Side-chain changes in a minibinder against LytS

The target was the histidine kinase domain of the sensor protein LytS from Bacillus subtilis.

Target sequence: LELGEAELQSKLLKDAEIKALQAQVNPHFLFNAINTISALCRTDVEKTRKLLLQLSVYFRSNLQGARQLLIPLSKELNHLNAYLSLEQARFPGKYKIELNIDSRLEQIEIPPFVLQVLVENALRHAFPKKQDICKVTVCVLSDDASVYMKVADNGRGIPPDVLPELGKKPFPSKEGTGTALYNLNQRLIGLFGQQAALHISSEVHKGTEVSFQVPMQQ

Starting binder sequence: MKISFEEIEKRFEEFEKSLESGKETIKEELKKLIEIKEEILNNDEFNKEPYRKLVKKAKKELEKILKQ

All structures and binding effects described here came from computation, not experiment.

Design 1. The binder changes L19→V, F46→M and E61→L were together predicted to weaken binding relative to the starting sequence, which remained the baseline. In the first helix, V19 exchanged target L52 for R49, while M46, in a loop, left target L63 for L21. In the third helix, L61 settled against target N35. Binder F12 also lost target L63, so poorer hydrophobic packing was a plausible cause, though no single change could be blamed.

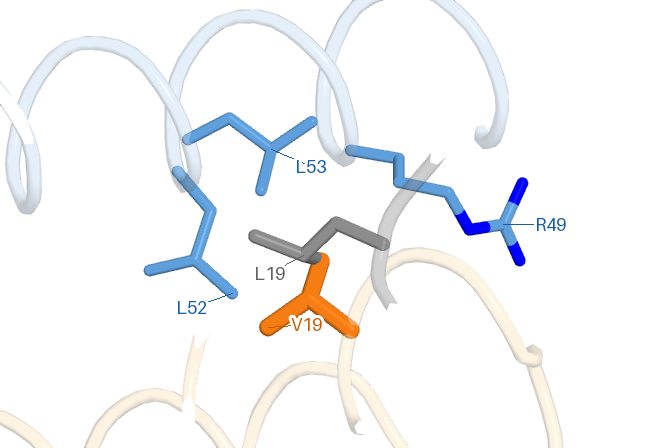
L19→V is shown beside target R49, L52 and L53, with the old side chain gray, the new one orange and target residues blue. Dashes in these pictures mark polar contacts in a single prediction; the text follows the consensus of the predictions, so the two can differ.

Design 2. With L33→V in its second helix, the binder was predicted to bind more weakly. L33 had only grazed target L52 and L55, yet the variant could not be placed reliably. The shorter, β-branched valine may have supported the helix less well.

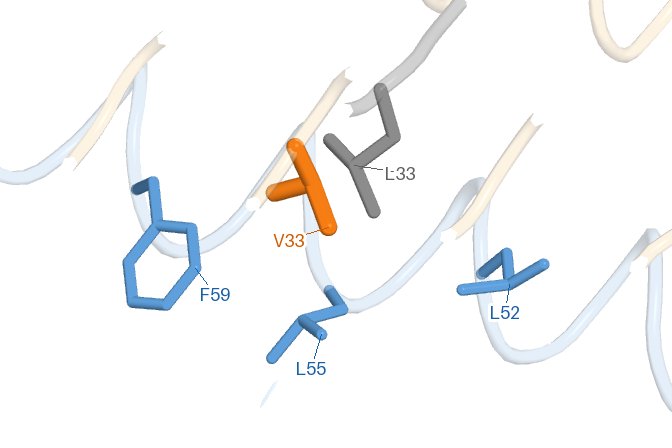
L33→V is shown with target L52, L55 and F59.

Design 3. F12→M, in the first helix, weakened predicted binding. The phenyl ring had lain against target S56, F59, R60 and L63, and the methionine version had no dependable binding arrangement. A flexible chain was probably a poor substitute for a broad, rigid ring on this patch.

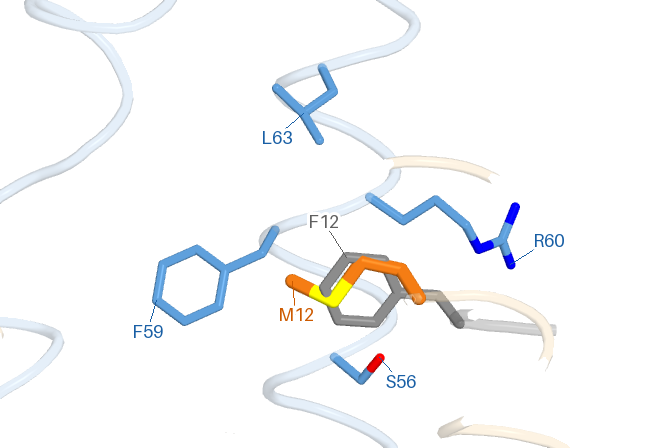
F12→M appears among target S56, F59, R60 and L63.

Design 4. Combining E29→Y in the second helix with N43→S in a loop gave a design predicted to bind much more weakly. E29 had only brushed target R49, and N43 had made no consistent target contact. Losing a negative charge near the arginine might have mattered, but the variant's placement was uncertain and the contacts did not explain so large a drop.

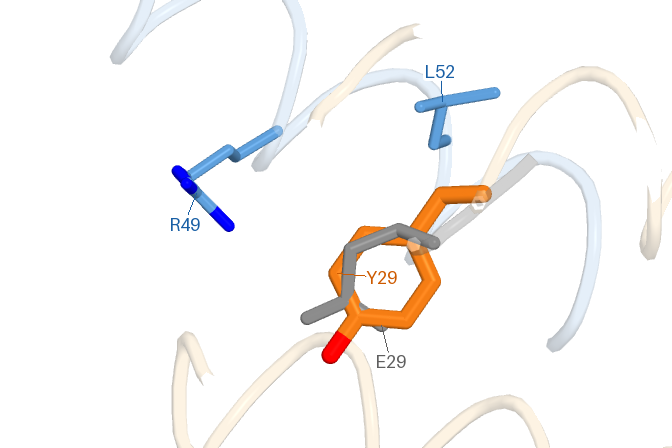
E29→Y is drawn with target R49 and L52.

Design 5. E29→Y, now paired with F46→I, again made predicted binding far weaker. The ring that had rested on target L63 was gone, and no trustworthy complex emerged. Both large losses shared Y29, which cast suspicion on it, but it was never tested alone.

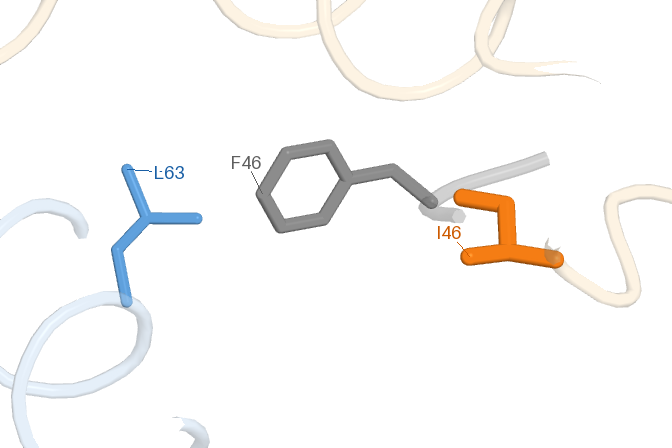
F46→I is shown near target L63, with the variant superposed on the earlier pose.

Design 6. The third-helix pair Y51→R and E61→K produced a design expected to bind more weakly. Y51 had leaned on target V25, whereas E61 had scarcely reached target N35. The new side chains could not be located with confidence, but trading a ring for a charge beside valine may have cost nonpolar packing.

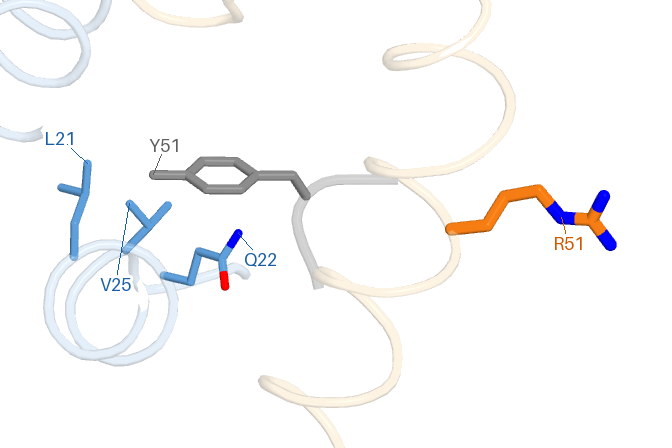
Y51→R is overlaid on the earlier pose with target L21, Q22 and V25.

Design 7. With E13→Y in the first helix, the binder was predicted to bind more tightly and became the baseline. Y13 only skimmed target R60, against which E13 had packed, so its own contacts did not explain the gain. Nearby, binder E9 acquired packing against target L63 and a hydrogen bond to the backbone of target Q64, suggesting a better-seated helix.

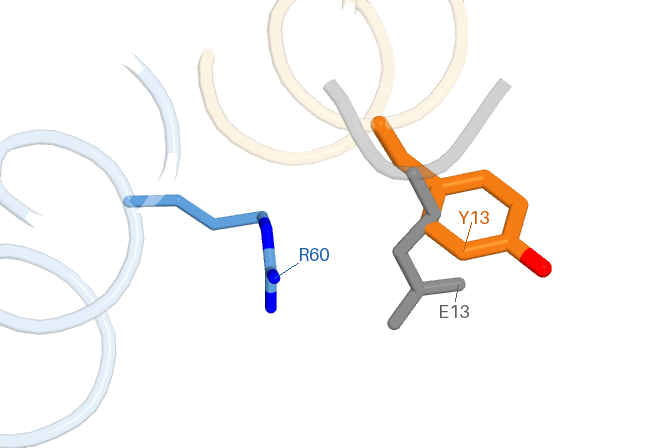
E13→Y is shown next to target R60.

Design 8. I40→V, in the second helix, tightened predicted binding further and was kept. I40 had contacted target Q24, while the smaller valine just reached target L63. Binder F5 left target E17 and L21 and gained Q64, and binder I8 lost target L63. Hydrogen bonds formed from binder E9 to target Q64 and from binder Y13 to target R60. The benefit therefore seemed indirect, perhaps arising from a shift of the first helix.

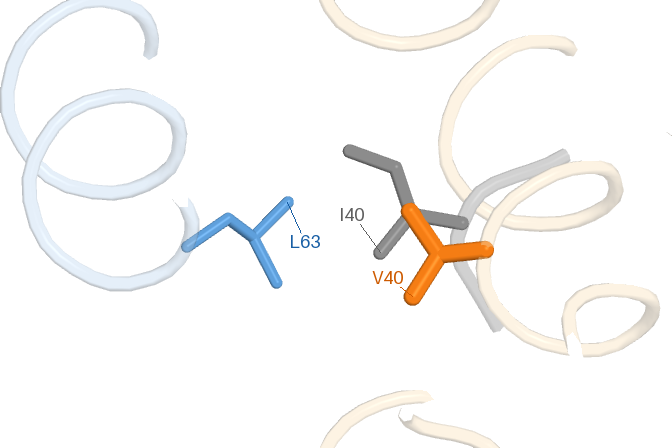
I40→V appears with target L63, with the earlier binder superposed on the new pose.

Design 9. A design carrying L54→F and A58→M in the third helix was predicted to bind more tightly, and both changes entered the baseline. F54 kept target V25 and L30, gave up P27 and F31, and reached F59. Where A58 had hardly touched the target, M58 lay against target L30, L55 and F59. Binder P50 and Y51 also gained target A23, and binder E45 met target R67. Fuller coverage of a hydrophobic surface probably helped, though the two contributions were not separated.

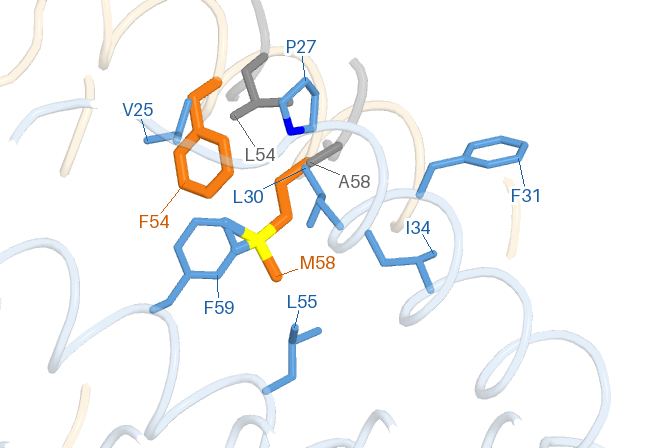
L54→F and A58→M are shown with target V25, P27, L30, F31, I34, L55 and F59.

Design 10. Predicted binding weakened with F5→H, early in the first helix. F5 had spanned target L63, Q64 and R67, whereas histidine retained only R67, to which it hydrogen-bonded. Binder Y13 also lost a hydrogen bond to target Q64. The new polar contact apparently did not repay the lost packing.

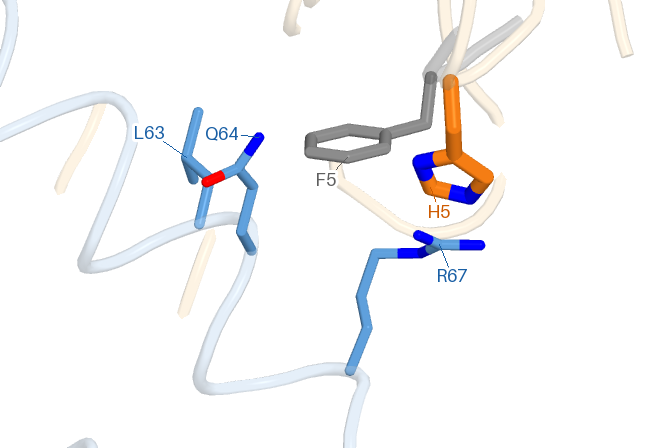
F5→H is drawn beside target L63, Q64 and R67.

Design 11. The loop change F46→A left a binder predicted to bind more weakly. F46 had covered target L63 and R67, but alanine held no lasting contact. Binder F5, V40 and E45 also lost packing against target Q64, L63 and R67, respectively, suggesting that the ring steadied this end of the interface.

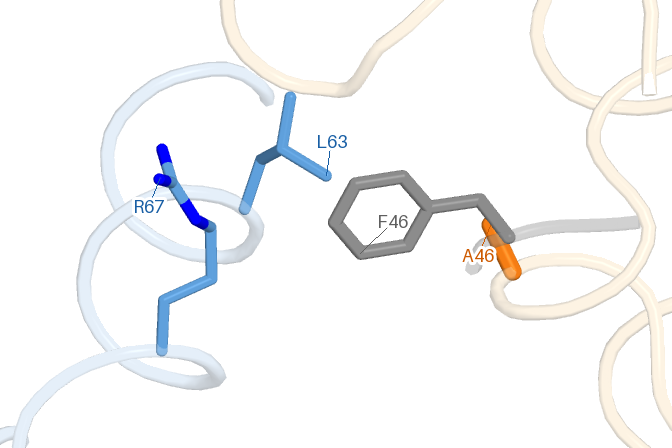
F46→A is shown with target L63 and R67.

Design 12. At the same position, F46→Q was predicted to weaken binding greatly. Glutamine likewise failed to engage the target, and binder E20, L30 and E45 lost packing against target L53, L52 and R67, although contacts formed elsewhere. This supported a preference for phenylalanine here, without clearly explaining why glutamine cost more than alanine.

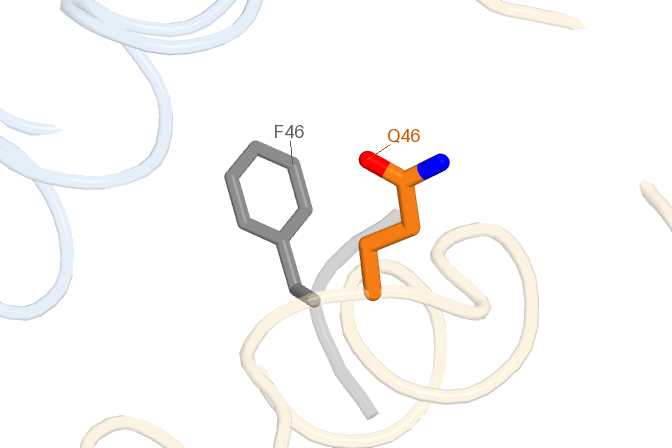
F46→Q is shown with the earlier binder superposed on the new pose.

Design 13. E16→Q, in the first helix, lowered the predicted affinity. E16 had formed a salt bridge with target R60 and a hydrogen bond to target S56, while the neutral amide kept only the packing against target L53. Binder E9 took over the salt bridge, but binder Y13 lost its hydrogen bonds to target R60 and Q64. Since glutamine is about the size of glutamate, the carboxylate probably organized this polar network.

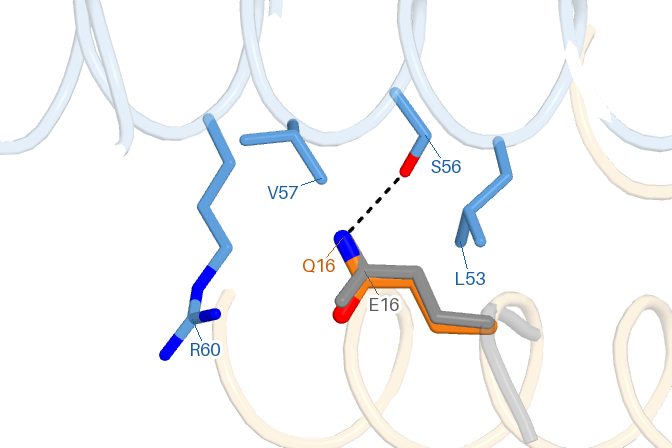
E16→Q appears with target L53, S56, V57 and R60.

Design 14. With K37→F, F54→I and E61→R together, the design was predicted to bind more tightly and replaced the baseline. In the second helix, F37 met target F59 as lysine had, now offering an uncharged aromatic surface. I54 kept target V25 and exchanged L30 and F59 for P27 and F31. R61 stayed on target F31, left I34 and hydrogen-bonded to N35. Binder P50 also moved from target A23 to Q22 and V25. Any of the three changes could have supplied the gain.

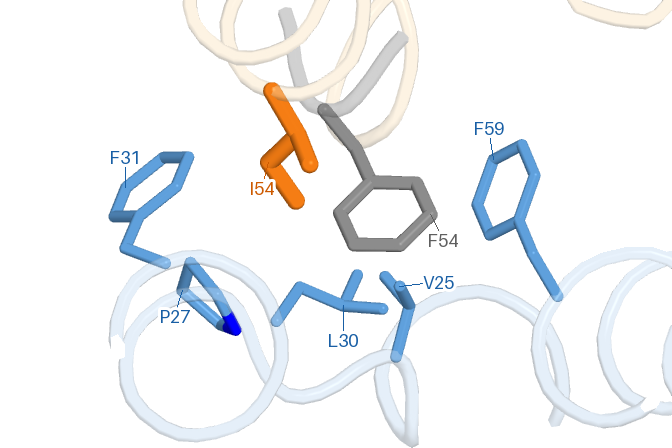
F54→I is drawn among target V25, P27, L30, F31 and F59.

Design 15. F15→L in the first helix, together with I54→Y, left predicted binding about the same, and neither was kept. L15 barely reached target S56, where F15 had rested, and Y54 held target V25 and P27 but lost F31. Binder I26 gained target L52. Either both positions were tolerant or opposing effects cancelled.

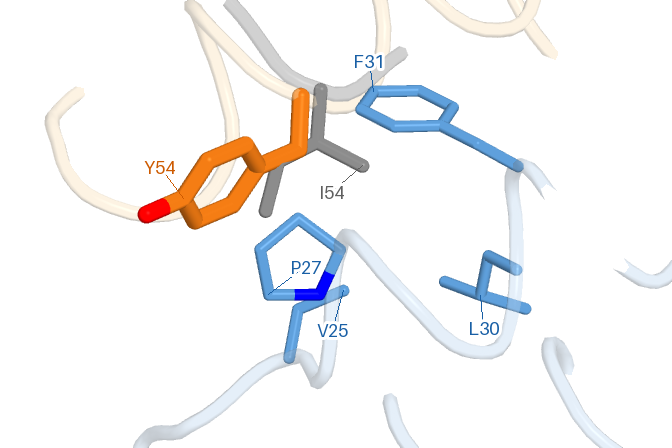
I54→Y is shown with target V25, P27, L30 and F31.

Design 16. The combination of F5→Y, L19→N and V40→E was predicted to bind far more weakly. F5 had contacted target L63, Q64 and R67, L19 had nestled against target R49, L52 and L53, and V40 had grazed target L63. Each change added polarity near a target leucine, a plausible penalty, but the complex was too uncertain to show what became of these contacts.

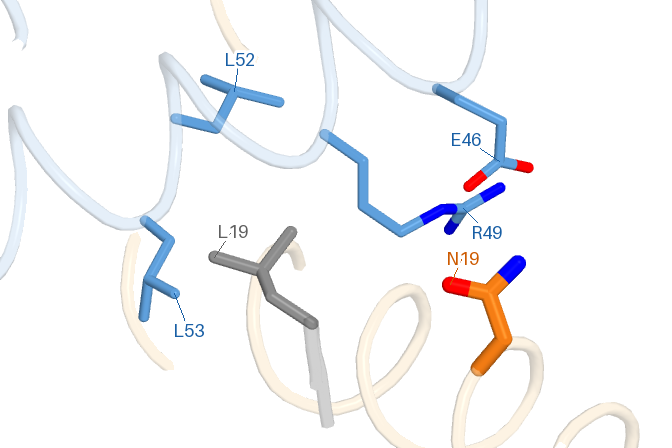
L19→N is overlaid on the earlier pose with target E46, R49, L52 and L53.

Design 17. I54→M made no appreciable difference to predicted binding, so isoleucine stayed. Methionine kept target V25 and P27 and traded F31 for L30 and F59, while binder P50 and Y51 lost target Q22. This hydrophobic patch seemed to accept more than one side-chain shape.

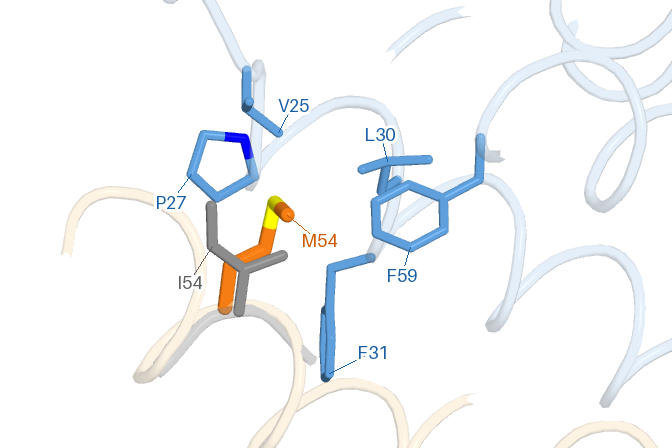
I54→M appears among target V25, P27, L30, F31 and F59.

Design 18. After Y13→F, the binder was predicted to bind about as tightly as the baseline, which was retained. F13 still lay against target R60 but lacked the hydrogen bonds to target R60 and Q64. The ring, more than the hydroxyl, therefore seemed to be the useful part of tyrosine.

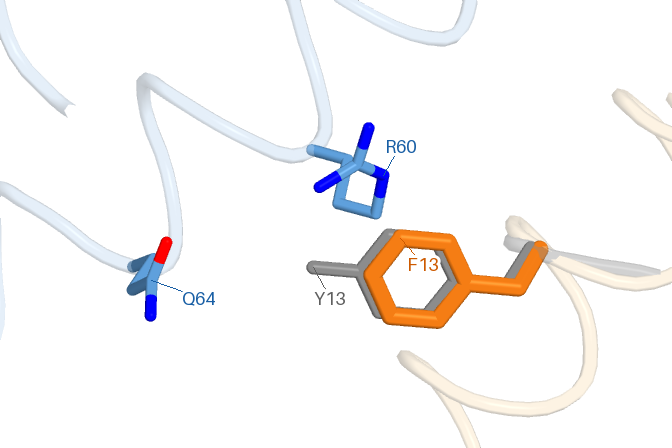
Y13→F is shown beside target R60 and Q64.

The best overall was design 14, which carried E13→Y, K37→F, I40→V, L54→I, A58→M and E61→R. It was predicted to bind far more tightly than the starting binder, with a confidently modelled interface.

Final binder sequence: MKISFEEIEKRFYEFEKSLESGKETIKEELKKLIEIFEEVLNNDEFNKEPYRKIVKKMKKRLEKILKQ

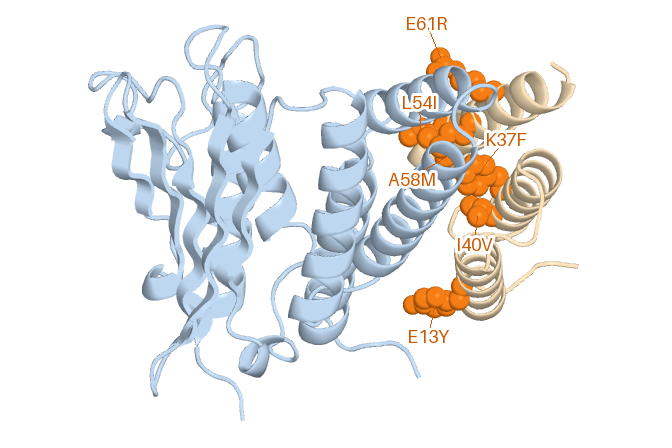
The whole final complex is shown with the target pale blue, the binder pale orange and the side chains that differ from the start as orange spheres.

Overall, the predictions favored phenylalanine at binder positions 5, 12 and 46, around target F59, R60, L63 and R67. Beside target R60, they favored a carboxylate at binder position 16 and an aromatic ring at 13, with valine preferred to isoleucine at the peripheral position 40. Combined changes supported, less directly, binder L19 against target L52 and L53, binder F37 and M58 around target F59, and binder R61 beside target N35. Binder position 54 accepted different bulky, largely nonpolar side chains against target V25. The predictions disfavored smaller or more polar replacements for the phenylalanines at 5, 12 and 46, neutralizing binder E16 and shortening binder L33. They also went strongly against both combinations containing E29→Y and the one that added polarity at binder positions 5, 19 and 40.